# A nanobody against PilT, one substitution at a time

Let's begin with the surface our nanobody covers. It lies on the twitching motility protein PilT from Eubacteriales, and it consists of a short stretch of strand with neighbouring helices and loops. The strand offers an arginine and a leucine, the helices supply a methionine, two phenylalanines and a glutamate, and the loops add several polar groups.

Here is the target sequence: MVGIICGQKGKGKTKFLLEQANEAAEKSNGSVVYLDKSSKHMFELNNKIRLINMKEYPIDSYDGVVGFISGLLSGNHDIDNVFFDNFLKVAGVEDDTSKISDFISVLDKVGGSDVKFTVCICLDKSELPDDVLDKITVAC

And here is our starting nanobody: QLQLVESGGGLVQAGGSMRLSCAASRNIIYLIMGWHRQAPGKQRELVAKIHGEITGMADSVKGRFTISRDNTKNTVYLQMNSLKVEDTAVYYCAAEDNLVGGDYWGQGTQVTVSS

Predicted starting complex, target first:
């Protein structure tokens, strides 16, 4: 299951992501993971949330991100929510929106029925491919 | 296992300064390190966190406390300046290994601020 928070830079996407992550940590019986490019939000996140600063790893491609998420989930079966900030920038696909549909499909496949992904995409709703519009939970 | 040992606590006059140290039994490069405190009759509260070069501080200590680390010594520090009586608490060092899902705590060190 994949949910999208979309909106152009500076439109408040991270605020919604942080709120949803903290709510999930209060309700979840499993582990909650928050993927970000920095640790600057570590004080705003519930202590139970596993904040991972992806900038500390040599991950600079779409395939690298997919491999990292697959490895993380394979190593920890109690993860039930993954919150993903700055995906397009981390994956290096900011200029190629055609890969968004592929990414969402891959996350849905990797997570299956056991893991919910919530992904921040730094694009307006009108810039997203039509086949992911039904996955938008927040348009900023 | 990761072991955390705090030191540097004790008695200090209001307005004074104190530095806490937390020695870790293995390298802390990828860990989120932090300080929490628990005053008598109160819940434990987050004071400061450090991860890499990024730091965060509770509003009640911002401008007075500084967190730092020395990765070559596997040690985290809390510099406490302009101490107030309300800073009196047991201070705990904490570490988060968020890649594998581990949380670790020290035994705590008492800080007492007298007026």
């Amino acid at each position: 299951m994949v949910g999208i928070i979309c909106g152009q830079k500076g439109k408040g996407k991270t605020k919604f992501l942080l709120e949803q992550a903290n709510e999930a940590a209060e309700k979840s019986n499993g582990s909650v993971v928050y993927l970000d490019k920095s640790s600057k939000h570590m004080f705003e996140l519930n202590n139970k949330i596993r904040l991972i600063n992806m900038k500390e790893y040599p991950i600079d491609s779409y395939d690298g991100v997919v491999g990292f998420i697959s490895g993380l989930l394979s190593g920890n079966h109690d993860i039930d929510n993954v919150f993903f900030d700055n995906f397009l920038k981390v994956a290096g696909v900011e200029d190629d929106t055609s890969k968004i549909s592929d990414f969402i499909s891959v996350l849905d496949k990797v997570g299956g029925s056991d893991v919910k992904f919530t992904v921040c995409i730094c694009l307006d709703k009108s810039e997203l491919p039509d086949d992911v519009l039904d996955k938008i939970t927040v348009a900023c | 296992q990761l072991q955390l040992v705090e030191s540097g606590g004790g008695l200090v006059q209001a307005g004074g300064s104190m530095r806490l140290s937390c020695a870790a039994s293995r390298n802390i490069i990828y860990l989120i390190m932090g300080w929490h405190r628990q005053a008598p009759g109160k819940q434990r509260e987050l004071v400061a966190k450090i991860h890499g070069e990024i730091t965060g501080m509770a509003d009640s200590v911002k401008g007075r406390f500084t967190i730092s680390r020395d990765n070559t010594k596997n040690t985290v520090y809390l510099q406490m300046n302009s101490l107030k009586v309300e800073d009196t608490a047991v201070y705990y060092c904490a570490a988060e290994d968020n890649l594998v899902g581990g949380d670790y705590w020290g035994q705590g060190t008492q800080v007492t601020v007298s007026s």

Every structure and binding outcome here is computed, and none is measured. Residues are numbered sequentially along each chain, without an antibody numbering scheme.

At the start, the binder's CDR2 loop lies against target S39, M42 and F43, with hydrogen bonds to S39, N47 and E56. CDR1 meets target L51 and E56, while CDR3 runs along the target's strand at R50 and L51. Each round makes one substitution in the best design so far, which we call the template.

## 1. E96Q in CDR3

For E96Q, the model expects binding to rise. The glutamate only grazes target N47 and I49, whereas glutamine forms a hydrogen bond to the backbone of N47. An amide can donate a hydrogen bond and a carboxylate cannot, which plausibly explains the gain, even though binder I54 loses contact with target S39. Q96 goes into the template.

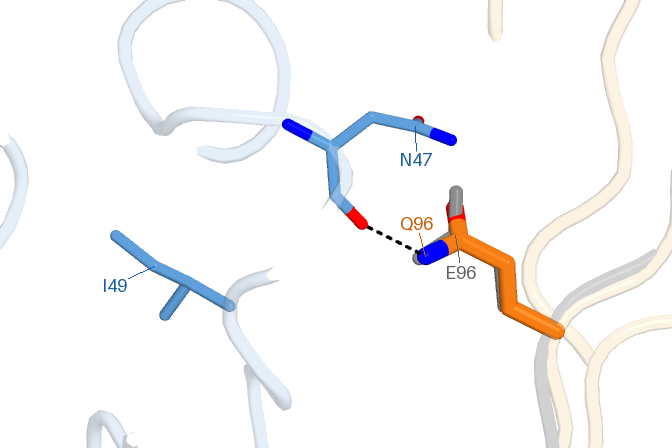
E96Q beside target N47 and I49, with the old side chain in gray, the new one in orange and target residues in blue. Here and below, any dashes link polar atoms that lie close in one sampled model; the discussion ignores those that don't recur across predictions.

## 2. N98S in CDR3

We alter the binder by N98S, and its predicted grip stays about the same. Serine keeps the contact with target R50 and the hydrogen bond to the L51 backbone, but gives up a backbone hydrogen bond to R50 and the packing against L51. Meanwhile, binder Q96 bonds to the backbone of target I49, and binder I54 regains target S39. These changes may cancel out, and we keep N98.

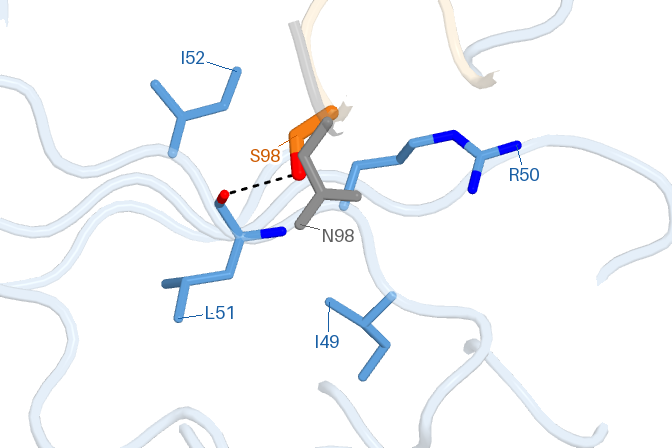
N98S with target I49, R50, L51 and I52.

## 3. G101Y in CDR3

The G101Y substitution reduces predicted affinity. Glycine hardly reaches target R50, and tyrosine rests against it, but binder N98 stops doing so. The two secondary contacts gained in round 2 also appear here. Perhaps the new side chain disturbs how this loop fits around the arginine. G101 stays.

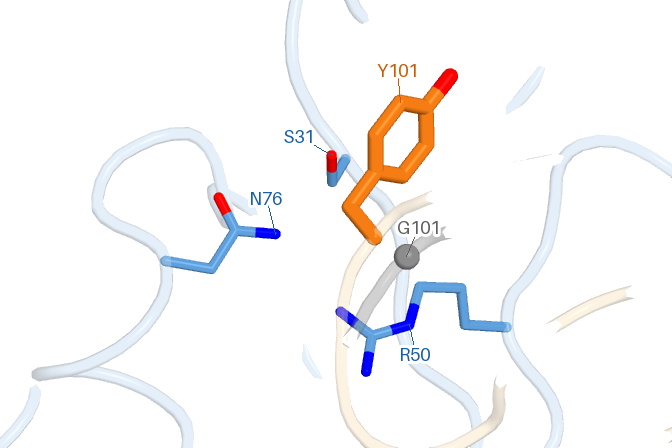
G101Y with target S31, R50 and N76.

## 4. I54Y in CDR2

With I54Y, the model expects stronger binding. In the template, isoleucine touches target K40 and M42. Tyrosine gives up M42 and lies along S38, S39 and K40. A broad ring with a polar tip probably suits this polar loop better than a branched hydrocarbon does. The template now carries Q96 and Y54.

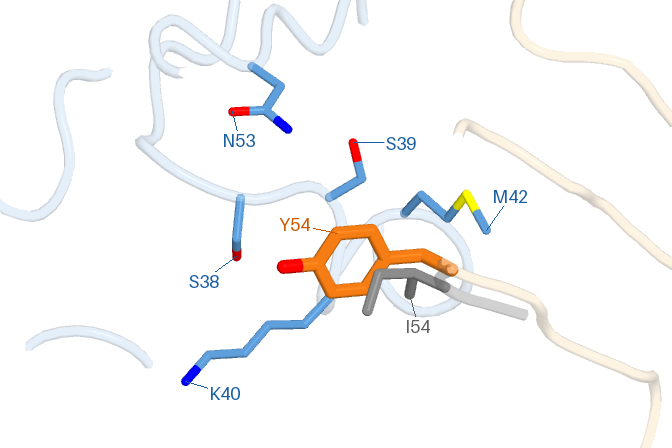
I54Y with target S38, S39, K40 and M42.

## 5. Y54N in CDR2

Now we make Y54N, and the modelled grip loosens. Asparagine still touches target S39 and K40, and even adds a hydrogen bond to the S39 backbone, but it loses S38. Here the ring's wider coverage seems to be worth more than an extra hydrogen bond. We retain Y54.

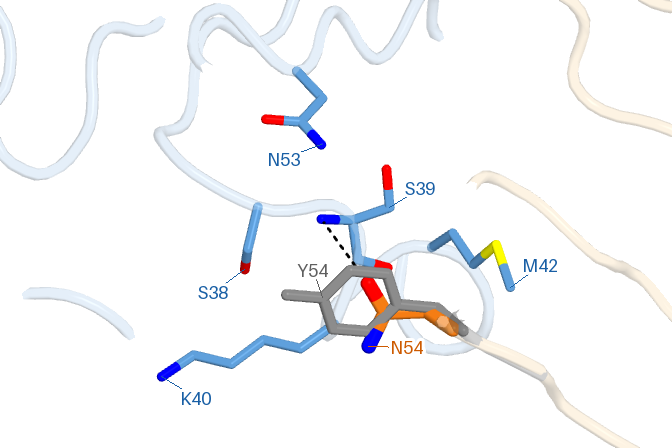
Y54N with target S38, S39 and K40.

## 6. K49R in CDR2

The K49R substitution lowers computed affinity. Lysine lies across target M42 and F43 and donates a hydrogen bond to N47. Arginine preserves both hydrophobic contacts but bonds to the M42 backbone instead. Since the charge is unchanged, the likely issue is the shape and placement of the charged tip. The template keeps K49.

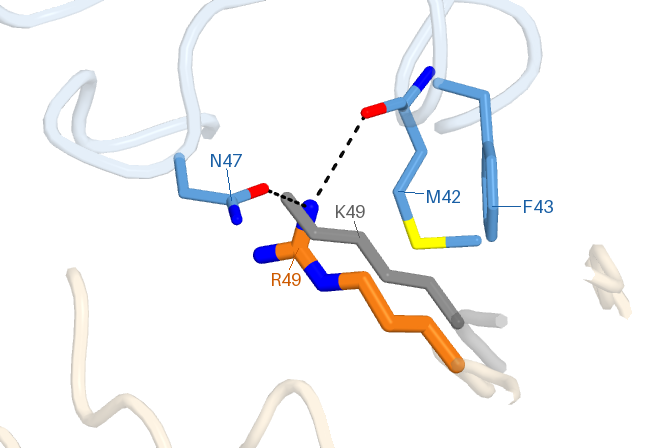
K49R with target M42, F43 and N47.

## 7. Y54K in CDR2

For Y54K, the model expects binding to fall sharply. Of the tyrosine's partners, target S38, S39 and K40, lysine retains only S39. Over in CDR3, binder N98 and L99 also lose their backbone hydrogen bonds to target R50. A flexible chain may be a poor replacement for the ring, especially when it brings positive charge near target K40. Y54 remains.

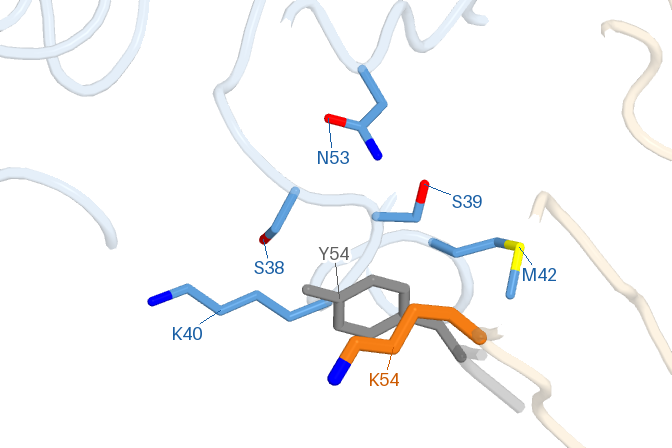
Y54K with target S38, S39 and K40.

## 8. G101A in CDR3

We change the binder by G101A, and its predicted hold weakens. Alanine makes the contact with target R50 that glycine scarcely manages, and binder I32 gains contact with target L51, so the contacts don't explain the loss. With both alanine and tyrosine faring worse, the loop in its present form may prefer glycine's backbone freedom. We leave the template alone.

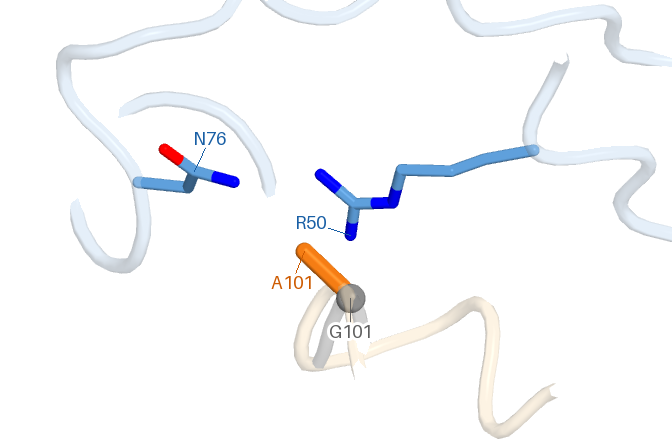
G101A with target R50 and N76.

## 9. Q96D in CDR3

The Q96D substitution greatly reduces predicted affinity. Aspartate loses the hydrogen bond to the backbone of target N47, and binder N98 and L99 lose their backbone bonds to target R50. Think back to round 1: both acidic residues do worse than glutamine, which suggests that this site favors a neutral donor with enough reach. Q96 stays.

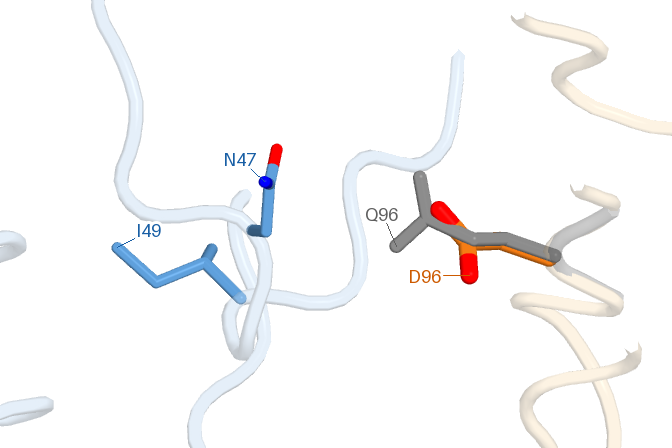
Q96D with target N47 and I49.

## 10. H51G in CDR2

For H51G, the model expects binding to drop. Histidine forms hydrogen bonds to target S39 and E56 and also leans on M42. Glycine leaves only faint contact with S39 and M42. Binder Y30 picks up target Y57, but that apparently cannot replace a ring bridging two polar partners. We keep H51.

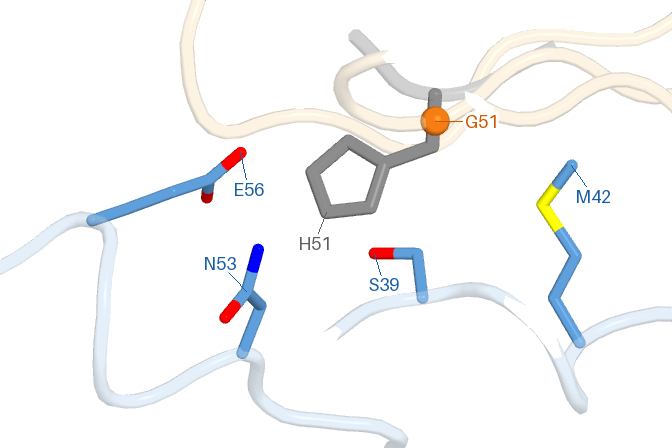
H51G with target S39, M42, N53 and E56.

## 11. G102K in CDR3

We introduce G102K, and the predicted grip tightens. Glycine has no stable contact here, and lysine itself only brushes target R50, so consider the neighbours. Binder D103 gains a salt bridge to R50, while binder N98 and the G101 backbone form new hydrogen bonds to it. The earlier backbone bonds from binder N98 and L99 to that arginine disappear.

The benefit therefore looks indirect: replacing glycine may favor a loop shape that holds the arginine better. K102 joins Q96 and Y54 in the template.

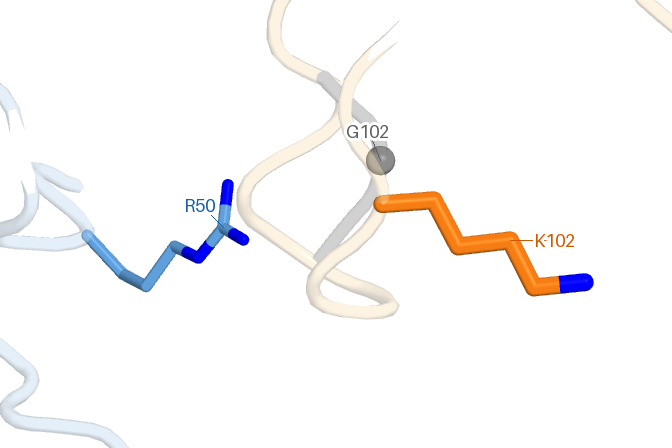
G102K with target R50.

## 12. G56T in CDR2

The G56T substitution cuts computed affinity severely. Glycine sits at the fringe of target M42 and F43. Threonine presses against F43, but binder L46 and K49 both lose that ring, and K49 also loses its hydrogen bond to target N47. The added side chain seems to crowd out more useful contacts. G56 stays.

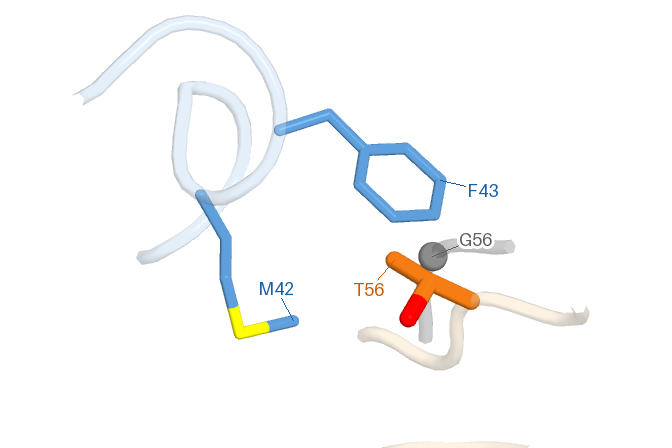
G56T with target M42 and F43.

## 13. V100I in CDR3

For V100I, the model expects binding to hold roughly steady. Both side chains merely skim target N76, so the extra carbon presumably has little to engage. We stay with V100.

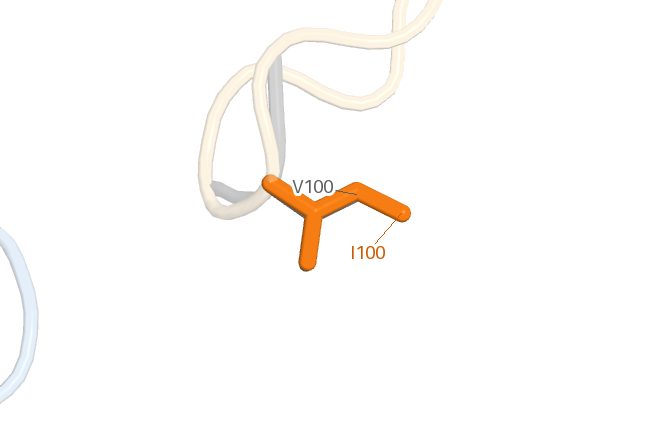
V100I, with no target residue near enough to be drawn.

## 14. G101S in CDR3

We alter the binder by G101S, and its modelled grip is much as it was. Glycine's backbone hydrogen bond to target R50 goes, while serine nestles against R50 and bonds to target N76. It looks like an even trade, and the template keeps G101.

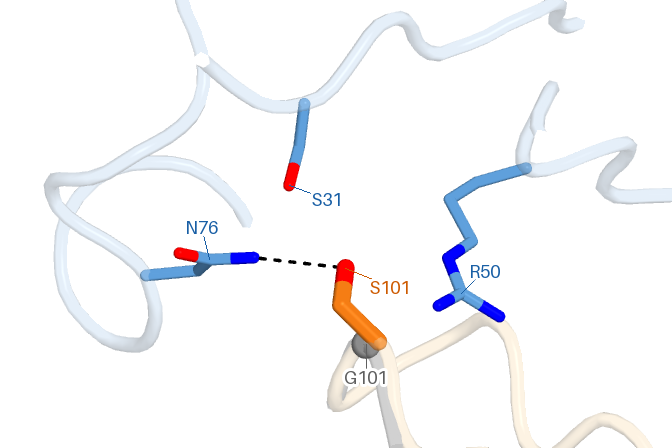
G101S with target S31, R50 and N76.

## 15. T55P in CDR2

The T55P substitution reduces expected affinity. Neither residue has more than a glancing contact with target M42. However, binder H51 no longer fits closely against target E56, and binder Y54 loses target S38. Proline restricts the backbone and may thereby shift these neighbours. T55 remains.

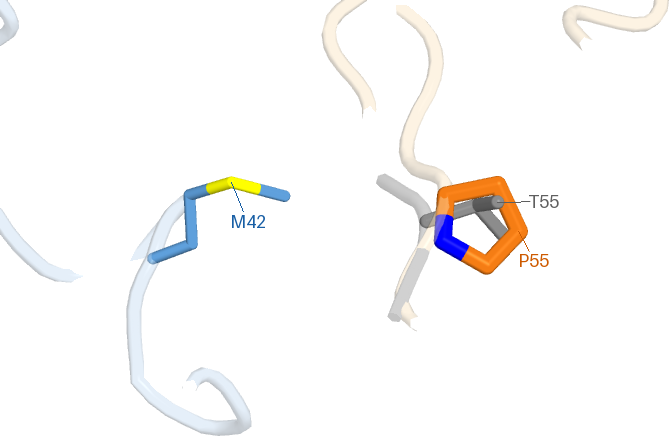
T55P with target M42.

## 16. K49I in CDR2

For K49I, the model expects a steep fall in binding. Isoleucine keeps target M42 but loses F43 and the hydrogen bond to N47. Binder H51 gains target N53 while losing its packing with S39 and its bond to E56, and binder Y54 loses target S38. Together with round 6, this suggests that the site needs both lysine's slender chain and its terminal amine. We keep K49.

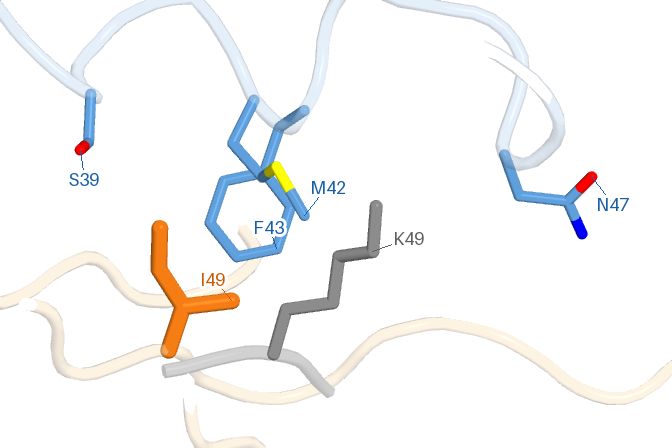
K49I with target S39, M42, F43 and N47.

## 17. G101L in CDR3

We make G101L, and the predicted grip is about unchanged. Leucine preserves the backbone hydrogen bond to target R50 and touches S31, R50, N76 and I79, while binder L99 adds a backbone bond to target N76. The contacts don't tell us why this brings no gain. G101 stays.

Notice that serine and leucine are tolerated with K102 present, whereas tyrosine and alanine do worse without it. Loop context may matter, but no substitution here is tested in both settings.

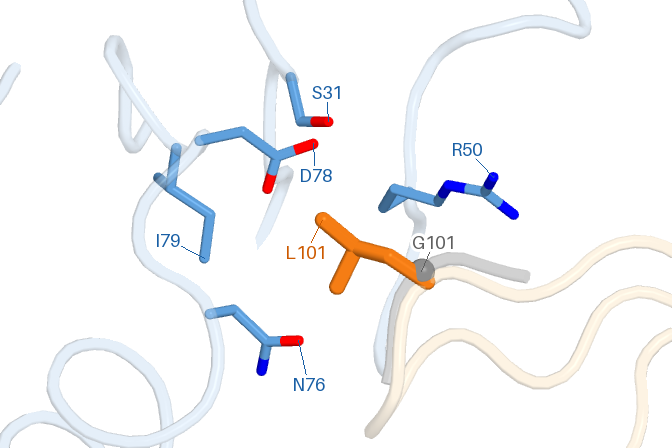
G101L with target S31, R50, N76 and I79.

## What this surface asks of a binder

The best design in the series combines I54Y, E96Q and G102K, and it is predicted to bind far better than the start, with a confidently modelled interface.

Here is its sequence: QLQLVESGGGLVQAGGSMRLSCAASRNIIYLIMGWHRQAPGKQRELVAKIHGEYTGMADSVKGRFTISRDNTKNTVYLQMNSLKVEDTAVYYCAAQDNLVGKDYWGQGTQVTVSS

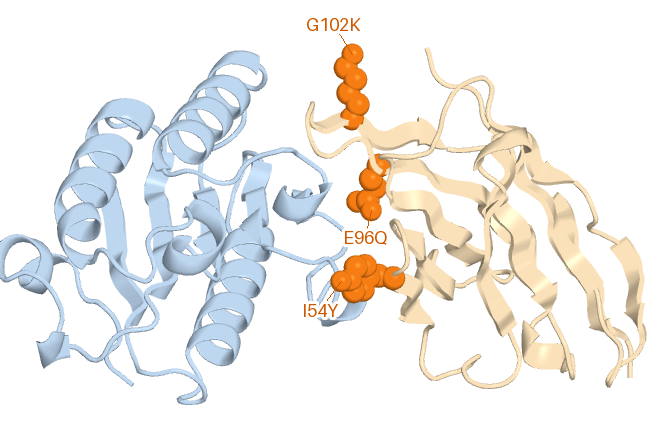
The whole final complex, with the target in pale blue, the binder in pale orange and the side chains from I54Y, E96Q and G102K as orange spheres.

So what do the predictions favor? In CDR2, they favor tyrosine at 54 along target S38 to K40, histidine at 51 between target S39 and E56, and lysine at 49 crossing target M42 and F43 to reach N47. Glycine at binder position 56 appears to leave room for K49 and framework L46 to meet the target's F43.

In CDR3, they favor glutamine at 96 for the backbone of target N47, and a loop that gathers binder N98, G101 and D103 around target R50, as it does with lysine at 102. Binder L99 adds hydrophobic contact with target Y57 and F68. In CDR1, binder Y30 and I32 rest against target E56 and L51, respectively, though none of these three binder positions is varied.

The predictions argue against acids at binder position 96, exchanging the lysine at 49 for arginine or isoleucine, removing the rings at 51 and 54, proline at 55 and threonine at 56. Extra bulk at 100 or 101 earns no predicted gain. On this surface, weigh each new contact against what it does to the contacts around it.